Client: The target is an HTH crp-type domain-containing protein from Sphingomonadales, possibly a single domain of it: MQARTDVLWGFVPRLGLERLLSENPQWWRHILALADEMVSVALVGFADLTRHSSEVRAIAVLLRLADCRYRDPPEDLVPEIRISQFDLASMAVMSRNTFNAIMNKLVERHLVEIGYRSIFLKNPSALRSIVHADY

The starting minibinder is: NLLYDFFEAFLKFLEKARTSKNPEEIFDALLEVVKAHFELRKKFGGIDSDHTKKKKKNQKALEKLRKEIQ

This is the structural model for those sequences.
Amino acid sequence: MQARTDVLWGFVPRLGLERLLSENPQWWRHILALADEMVSVALVGFADLTRHSSEVRAIAVLLRLADCRYRDPPEDLVPEIRISQFDLASMAVMSRNTFNAIMNKLVERHLVEIGYRSIFLKNPSALRSIVHADY
Amino acid sequence: NLLYDFFEAFLKFLEKARTSKNPEEIFDALLEVVKAHFELRKKFGGIDSDHTKKKKKNQKALEKLRKEIQ
Repeated sequence: MQARTDVLWGFVPRLGLERLLSENPQWWRHILALADEMVSVALVGFADLTRHSSEVRAIAVLLRLADCRYRDPPEDLVPEIRISQFDLASMAVMSRNTFNAIMNKLVERHLVEIGYRSIFLKNPSALRSIVHADY
Repeated sequence: NLLYDFFEAFLKFLEKARTSKNPEEIFDALLEVVKAHFELRKKFGGIDSDHTKKKKKNQKALEKLRKEIQ
């Protein structure tokens, strides 16, 4: 994965990138928008892990594992995370008991469902809203 | 090249975020991303009038994060 990114970057300088961009200013707008989004993701990702409440950290980890941190899943798909609550608690930097209590609260709110060695995200949009509101 | 500087800083941040257990190391790498992003937008910010507002927002976020990890 990392090597493929490096190969793409080795290709780009040969195109005379600065000249192309000066001749096509609209292209710069797309590149800058991408860079803006990358910074926003980095800031939010770092903040997710360092200073949010245990509930927000747990939800952010679940959303990232399901690839729903920044987007909705495909229609009619309920994301499933097949990772034990013990391991998920480790990833979210909290005790197993704290993580379990959080999951039970989310089940009561119909936001997740606990299956056999798995967790289903019943409402990723609502889960994202909880994380966003804490900012 | 400013564009390459930005992407290189971002890849380095991702590597630190994956491998480091020291939040200050990860923050230092994030700081380099934000610095490189600012230089990129400063050079070419005339294309997007929101440049200064985005810079200030990112700087405020970074300053708050720095204080919280100390």

Consultant: All structures and binding effects here are computed predictions, not experimental measurements.

Client: In the binder's first helix, L3 rests on target L17 and I31; in its third, L65 rests on target F46 and A47. Is L3→Y with L65→D likely to strengthen binding?

Consultant: No, it probably weakens it, and the variant has no reliable pose. Tyrosine may crowd its site, or aspartate may bring charge onto a greasy surface, but their effects cannot be separated.

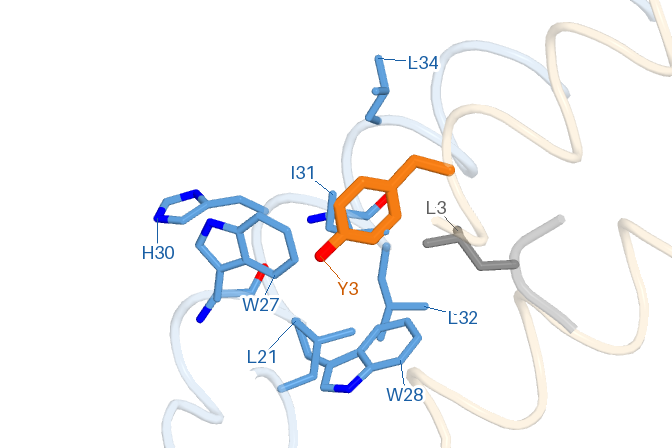
L3→Y overlaid on the earlier pose near target W28 and I31, with the old side chain gray, the new one orange and target residues blue. Each close-up shows one of several predicted models, with close polar atoms joined by dashes; the discussion ignores those that don't recur across predictions.

Client: Binder R41, in helix two, touches target L32 and forms a salt bridge with target D36. Is R41→I favourable or unfavourable?

Consultant: Neither; the prediction looks neutral, so the starting design remains the current lead. Isoleucine only grazes D36, which suggests this salt bridge is dispensable.

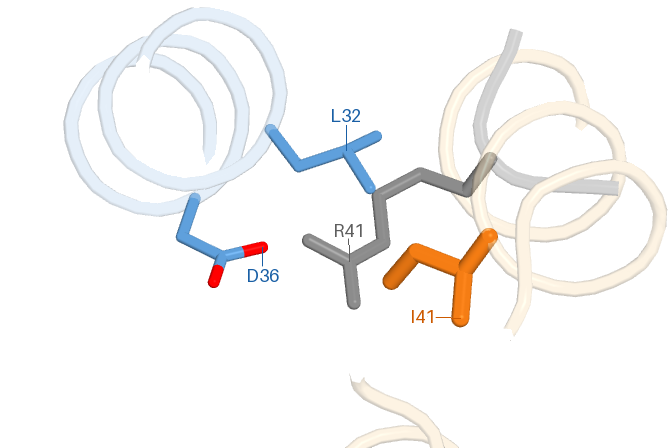
R41→I beside target L32 and D36.

Client: Binder E68, late in helix three, just brushes target R51. Would binding be better or worse after E68→Y?

Consultant: Neither, it should be similar, and the substitution is not kept. Tyrosine finds no lasting contact. The pose shifts, with binder Y4 moving from target P13 to R14 and binder K54 no longer packing against target D36.

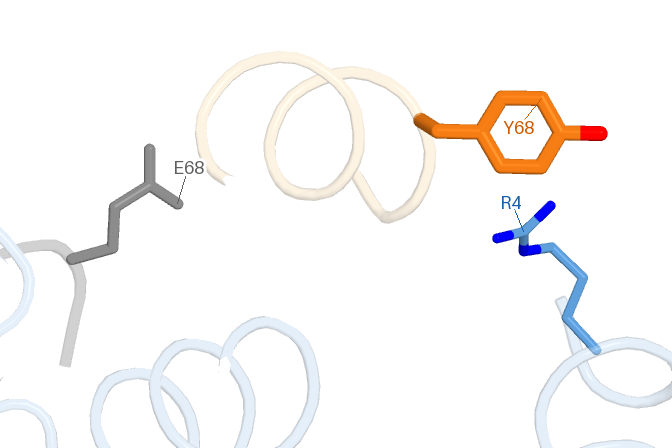
E68→Y near target R4, with the old binder overlaid on the new pose.

Client: Does L65→W alone sacrifice binding strength, given that leucine's contacts with target F46 and A47?

Consultant: No, predicted strength is about preserved. The pose is uncertain, however, so I cannot say whether the bulky ring fits. The current lead keeps leucine.

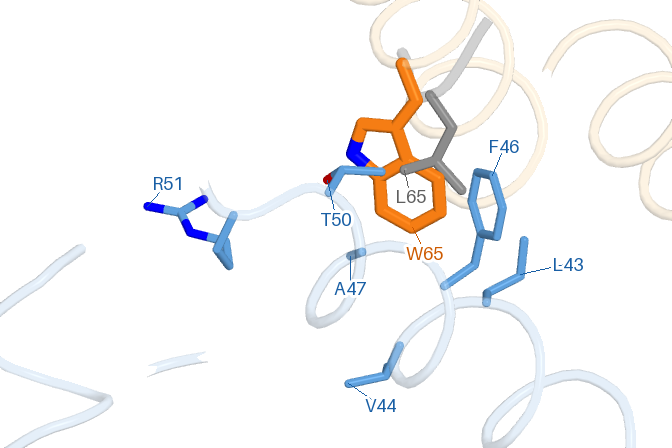
L65→W near target L43, F46, A47 and T50.

Client: Binder L14, in helix one, has no persistent target contact. Does L14→E represent an improvement?

Consultant: Yes, a large predicted improvement, and it becomes the current lead. Glutamate makes no persistent contact either. Binder Y4 trades target P13 for R14, but it also did so in the neutral E68→Y variant, so the contacts leave this gain unexplained.

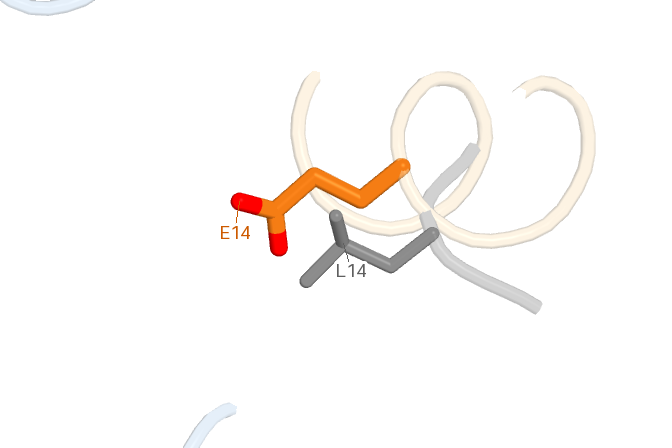
L14→E, with no target residue near enough to draw.

Client: In the current lead, binder E68 forms a salt bridge with target R51, and L65 still lies on target F46 and A47. Is L65→H with E68→Q likely to strengthen binding?

Consultant: No, it probably weakens it greatly, and no dependable pose emerges. A more polar side chain on that hydrophobic patch could be responsible, as could the loss of the charge pair.

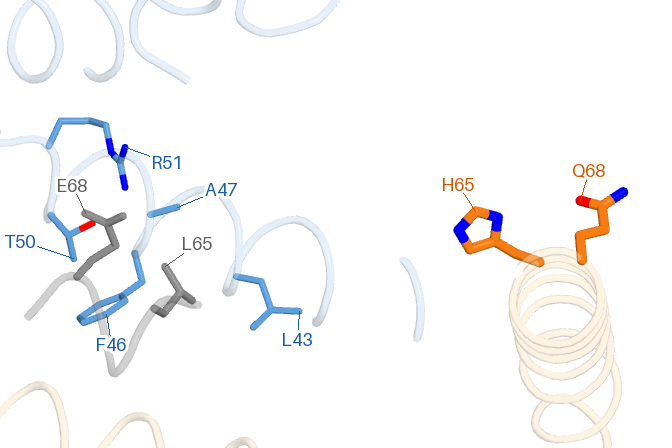
L65→H and E68→Q overlaid on the earlier pose near target F46, A47 and R51.

Client: Binder F6, in helix one, sits against target A35, M38 and V39. Binder P23, in helix two, skims target F46, while I69, in helix three, packs against it. State whether F6→Y, P23→V and I69→V together are favourable or unfavourable.

Consultant: Strongly unfavourable in the prediction, with no trustworthy pose. The added hydroxyl may suit its nonpolar surroundings poorly, or the shorter valine at 69 may cover F46 less well. No single substitution can be blamed.

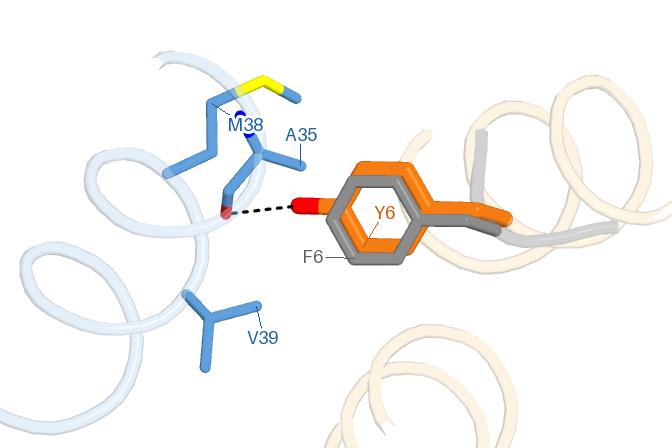
F6→Y beside target A35, M38 and V39.

Client: Binder R41 still pairs with target D36. Would binding be better or worse after R41→E?

Consultant: Worse, apparently. Glutamate puts a negative charge close to D36. Since uncharged isoleucine was tolerated in the starting design, repulsion is a likelier cause than the missing salt bridge.

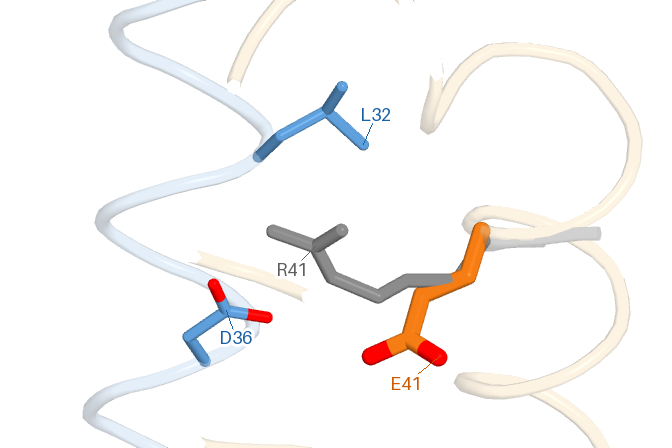
R41→E beside target L32 and D36.

Client: Binder F10, in helix one, leans on target M38. Does F10→Y sacrifice binding strength?

Consultant: No, predicted strength improves, and this is now the current lead. Tyrosine keeps the M38 packing, reaches target A42 and hydrogen-bonds to the M38 backbone. The hydroxyl plausibly helps because it finds a polar partner while the ring stays in place.

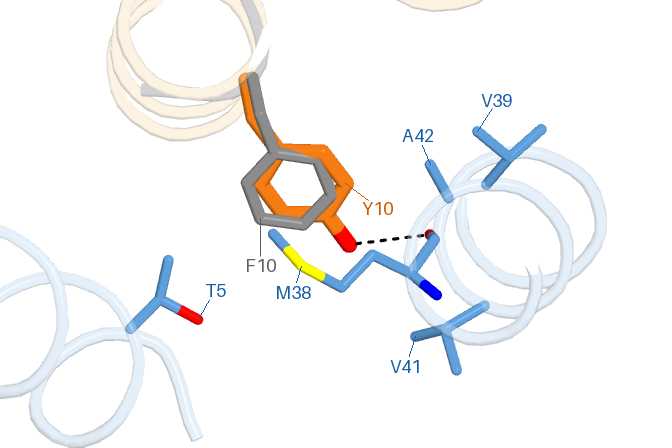
F10→Y near target M38, V39 and A42.

Client: Binder N1, at the chain's tip, hydrogen-bonds to target E18. F6 covers target A35, M38 and V39, and F44, in helix two, meets target W28. Does combining N1→R, F6→S and F44→V improve binding?

Consultant: No, a large regression is predicted, and the pose is unreliable. Replacing both aromatic rings with small side chains probably strips away hydrophobic packing, though the arginine may also contribute.

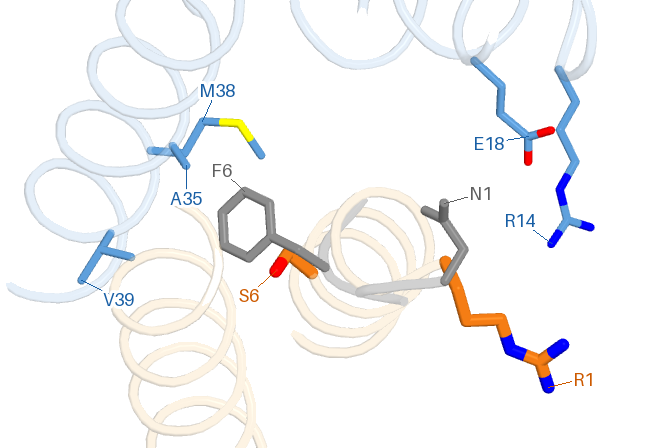
N1→R and F6→S near target E18, A35, M38 and V39.

Client: Binder A17, in helix one, makes no consistent contact with the target. Is A17→M likely to strengthen binding?

Consultant: Yes, likely, and the variant becomes the current lead. Methionine reaches target G45, F46 and L49. Its long, flexible side chain seems to cover a nonpolar surface that alanine is too short to touch.

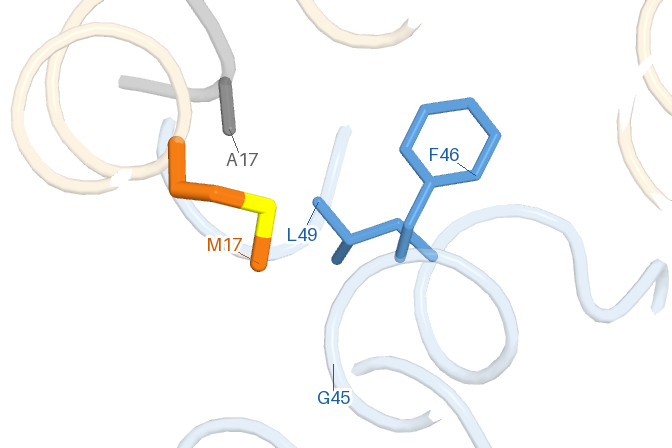
A17→M beside target G45, F46 and L49.

Client: In helix three, binder K54 forms a salt bridge with target D36, N58 grazes target V39 and L43, and A61 touches L43. Are K54→P, N58→Q and A61→I together favourable or unfavourable?

Consultant: Unfavourable, by the prediction. Glutamine packs more fully against V39 and L43, and isoleucine stays on L43, but proline loses D36. That loss, or proline's tendency to disrupt helices, may outweigh the extra packing.

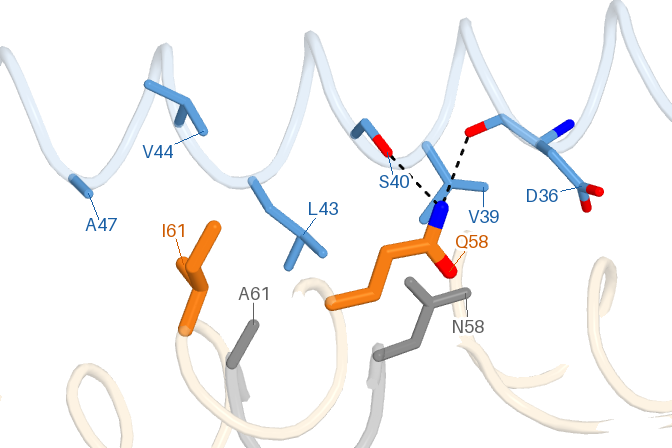
N58→Q and A61→I near target V39 and L43, with the old binder overlaid on the new pose.

Client: Binder Y10 hydrogen-bonds to the backbone of target M38 and packs against M38 and A42. Binder L30, in helix two, nestles among target A42, L43 and F46. Is binding better or worse after Y10→V with L30→Y?

Consultant: Much worse, apparently, with no credible pose. Valine cannot supply the ring or its hydroxyl, and tyrosine may be too large for position 30. Either could account for the drop.

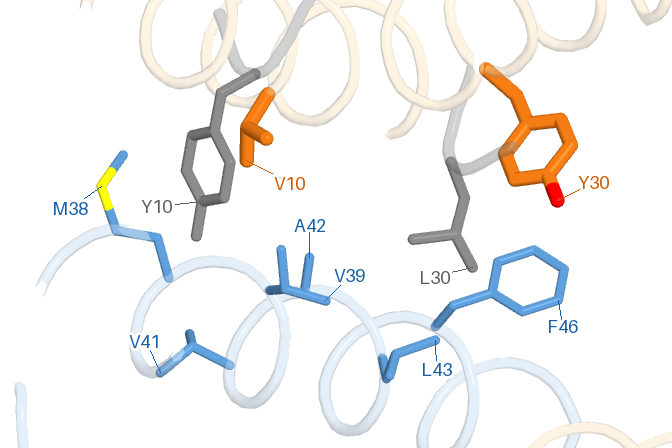
Y10→V and L30→Y overlaid on the earlier pose near target M38, A42, L43 and F46.

Client: Binder F27, in helix two, lies against target F46. Does F27→Q sacrifice binding strength?

Consultant: Yes, the prediction says it does. Glutamine still touches F46, but a polar amide is probably a poorer partner for that ring. Elsewhere, binder R41 and I69 gain contacts with target L32 and T50 respectively, while binder Y4 loses a hydrogen bond to the backbone of target R14.

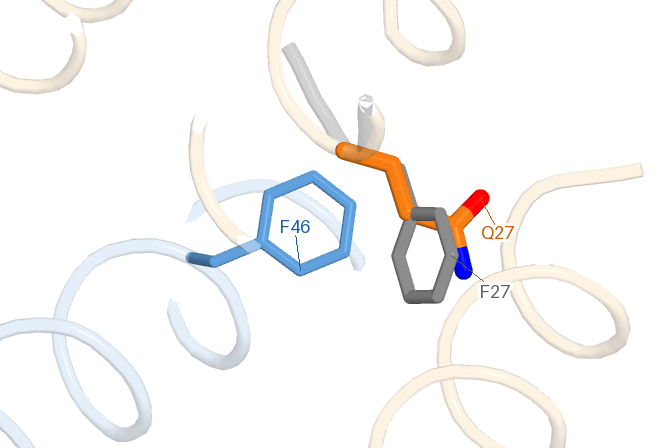
F27→Q beside target F46.

Client: Binder L3 contacts target L17 and I31, and P23 only skims target F46. Does L3→V with P23→L represent an improvement?

Consultant: Yes, a predicted improvement, and both enter the current lead. Valine keeps those neighbours and adds target W9 and W28, leucine settles onto target F46 and L49, and binder Y4 gains target L17. Broader hydrophobic packing is a plausible reason, though the credit belongs to the pair.

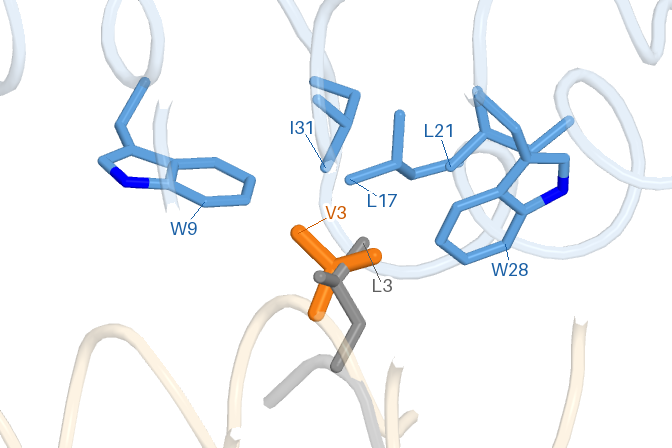
L3→V among target W9, L17, W28 and I31.

Client: In helix two, binder I26 touches target F46, and F44 touches target W28. Binder E68 contacts target T50 and pairs with target R51. Are I26→K, F44→H and E68→L together likely to strengthen binding?

Consultant: Yes, likely, and all three are carried forward. Lysine stretches across target F46, L49 and V93 and hydrogen-bonds to the backbone of target S90. Histidine keeps W28, and leucine keeps T50 without the salt bridge. Binder M17 shifts from target G45 toward F46. Lysine's greasy stem and polar tip may suit this site, but its contribution is not isolated.

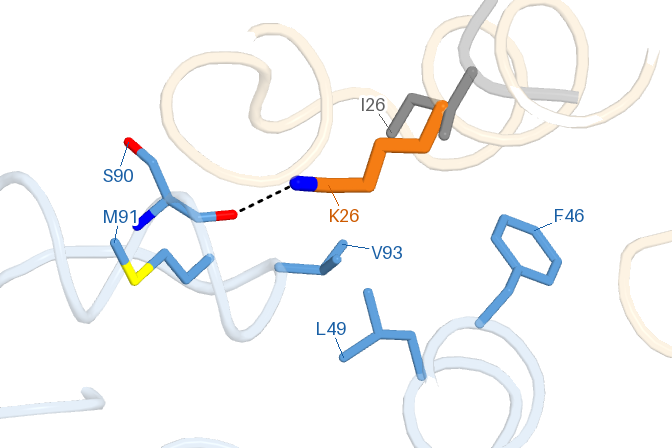
I26→K near target F46, L49, S90 and V93.

Client: Binder F7, in helix one, packs against target L8, L34 and M38. Is F7→L favourable or unfavourable?

Consultant: Neither; it looks neutral in the prediction and is not kept. Leucine contacts target W9 instead, and binder V3 loses target I31. This site seems able to accommodate either hydrophobic side chain.

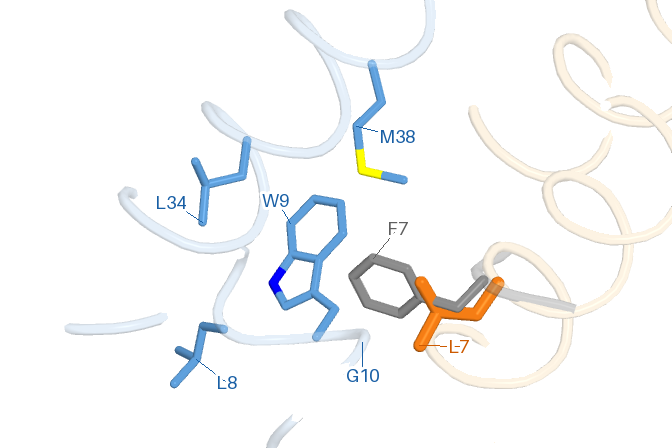
F7→L near target L8, W9, L34 and M38.

Client: Which design comes out best overall?

Consultant: The one carrying L3→V, F10→Y, L14→E, A17→M, P23→L, I26→K, F44→H and E68→L. It has a confidently modelled interface and is predicted to bind far better than the starting design.

Its sequence is: NLVYDFFEAYLKFEEKMRTSKNLEEKFDALLEVVKAHFELRKKHGGIDSDHTKKKKKNQKALEKLRKLIQ

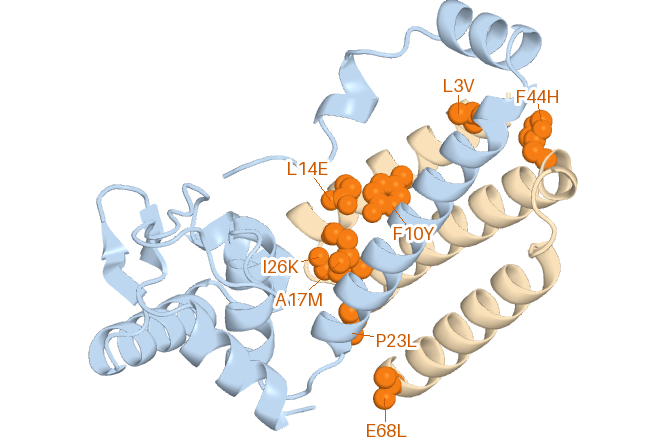
The final complex, with the target pale blue, the binder pale orange and side chains that differ from the start as orange spheres.

Client: What does this target want from a binder?

Consultant: The predictions favour broad hydrophobic coverage. Binder M17, L23, F27, L30, L65 and I69 surround target F46, with methionine at 17 preferred over alanine and phenylalanine at 27 over glutamine. Binder F6, F7 and Y10 cover target M38, while V3 sits by target L17, W28 and I31.

Polar groups seem most useful when they find a partner, as binder Y10 and K26 do with the target backbone. Binder H37, R41 and K54 engage target D36, although the salt bridges from positions 41 and 68 appear optional. Glutamate is strongly favoured over leucine at binder position 14, for reasons the contacts do not reveal.

The predictions argue against a negative charge beside target D36 and against glutamine at binder position 27. More tentatively, because these came only in combinations, they discourage polar replacements at binder positions 6 and 65, a small residue at 10, a bulky ring at 30 and proline at 54.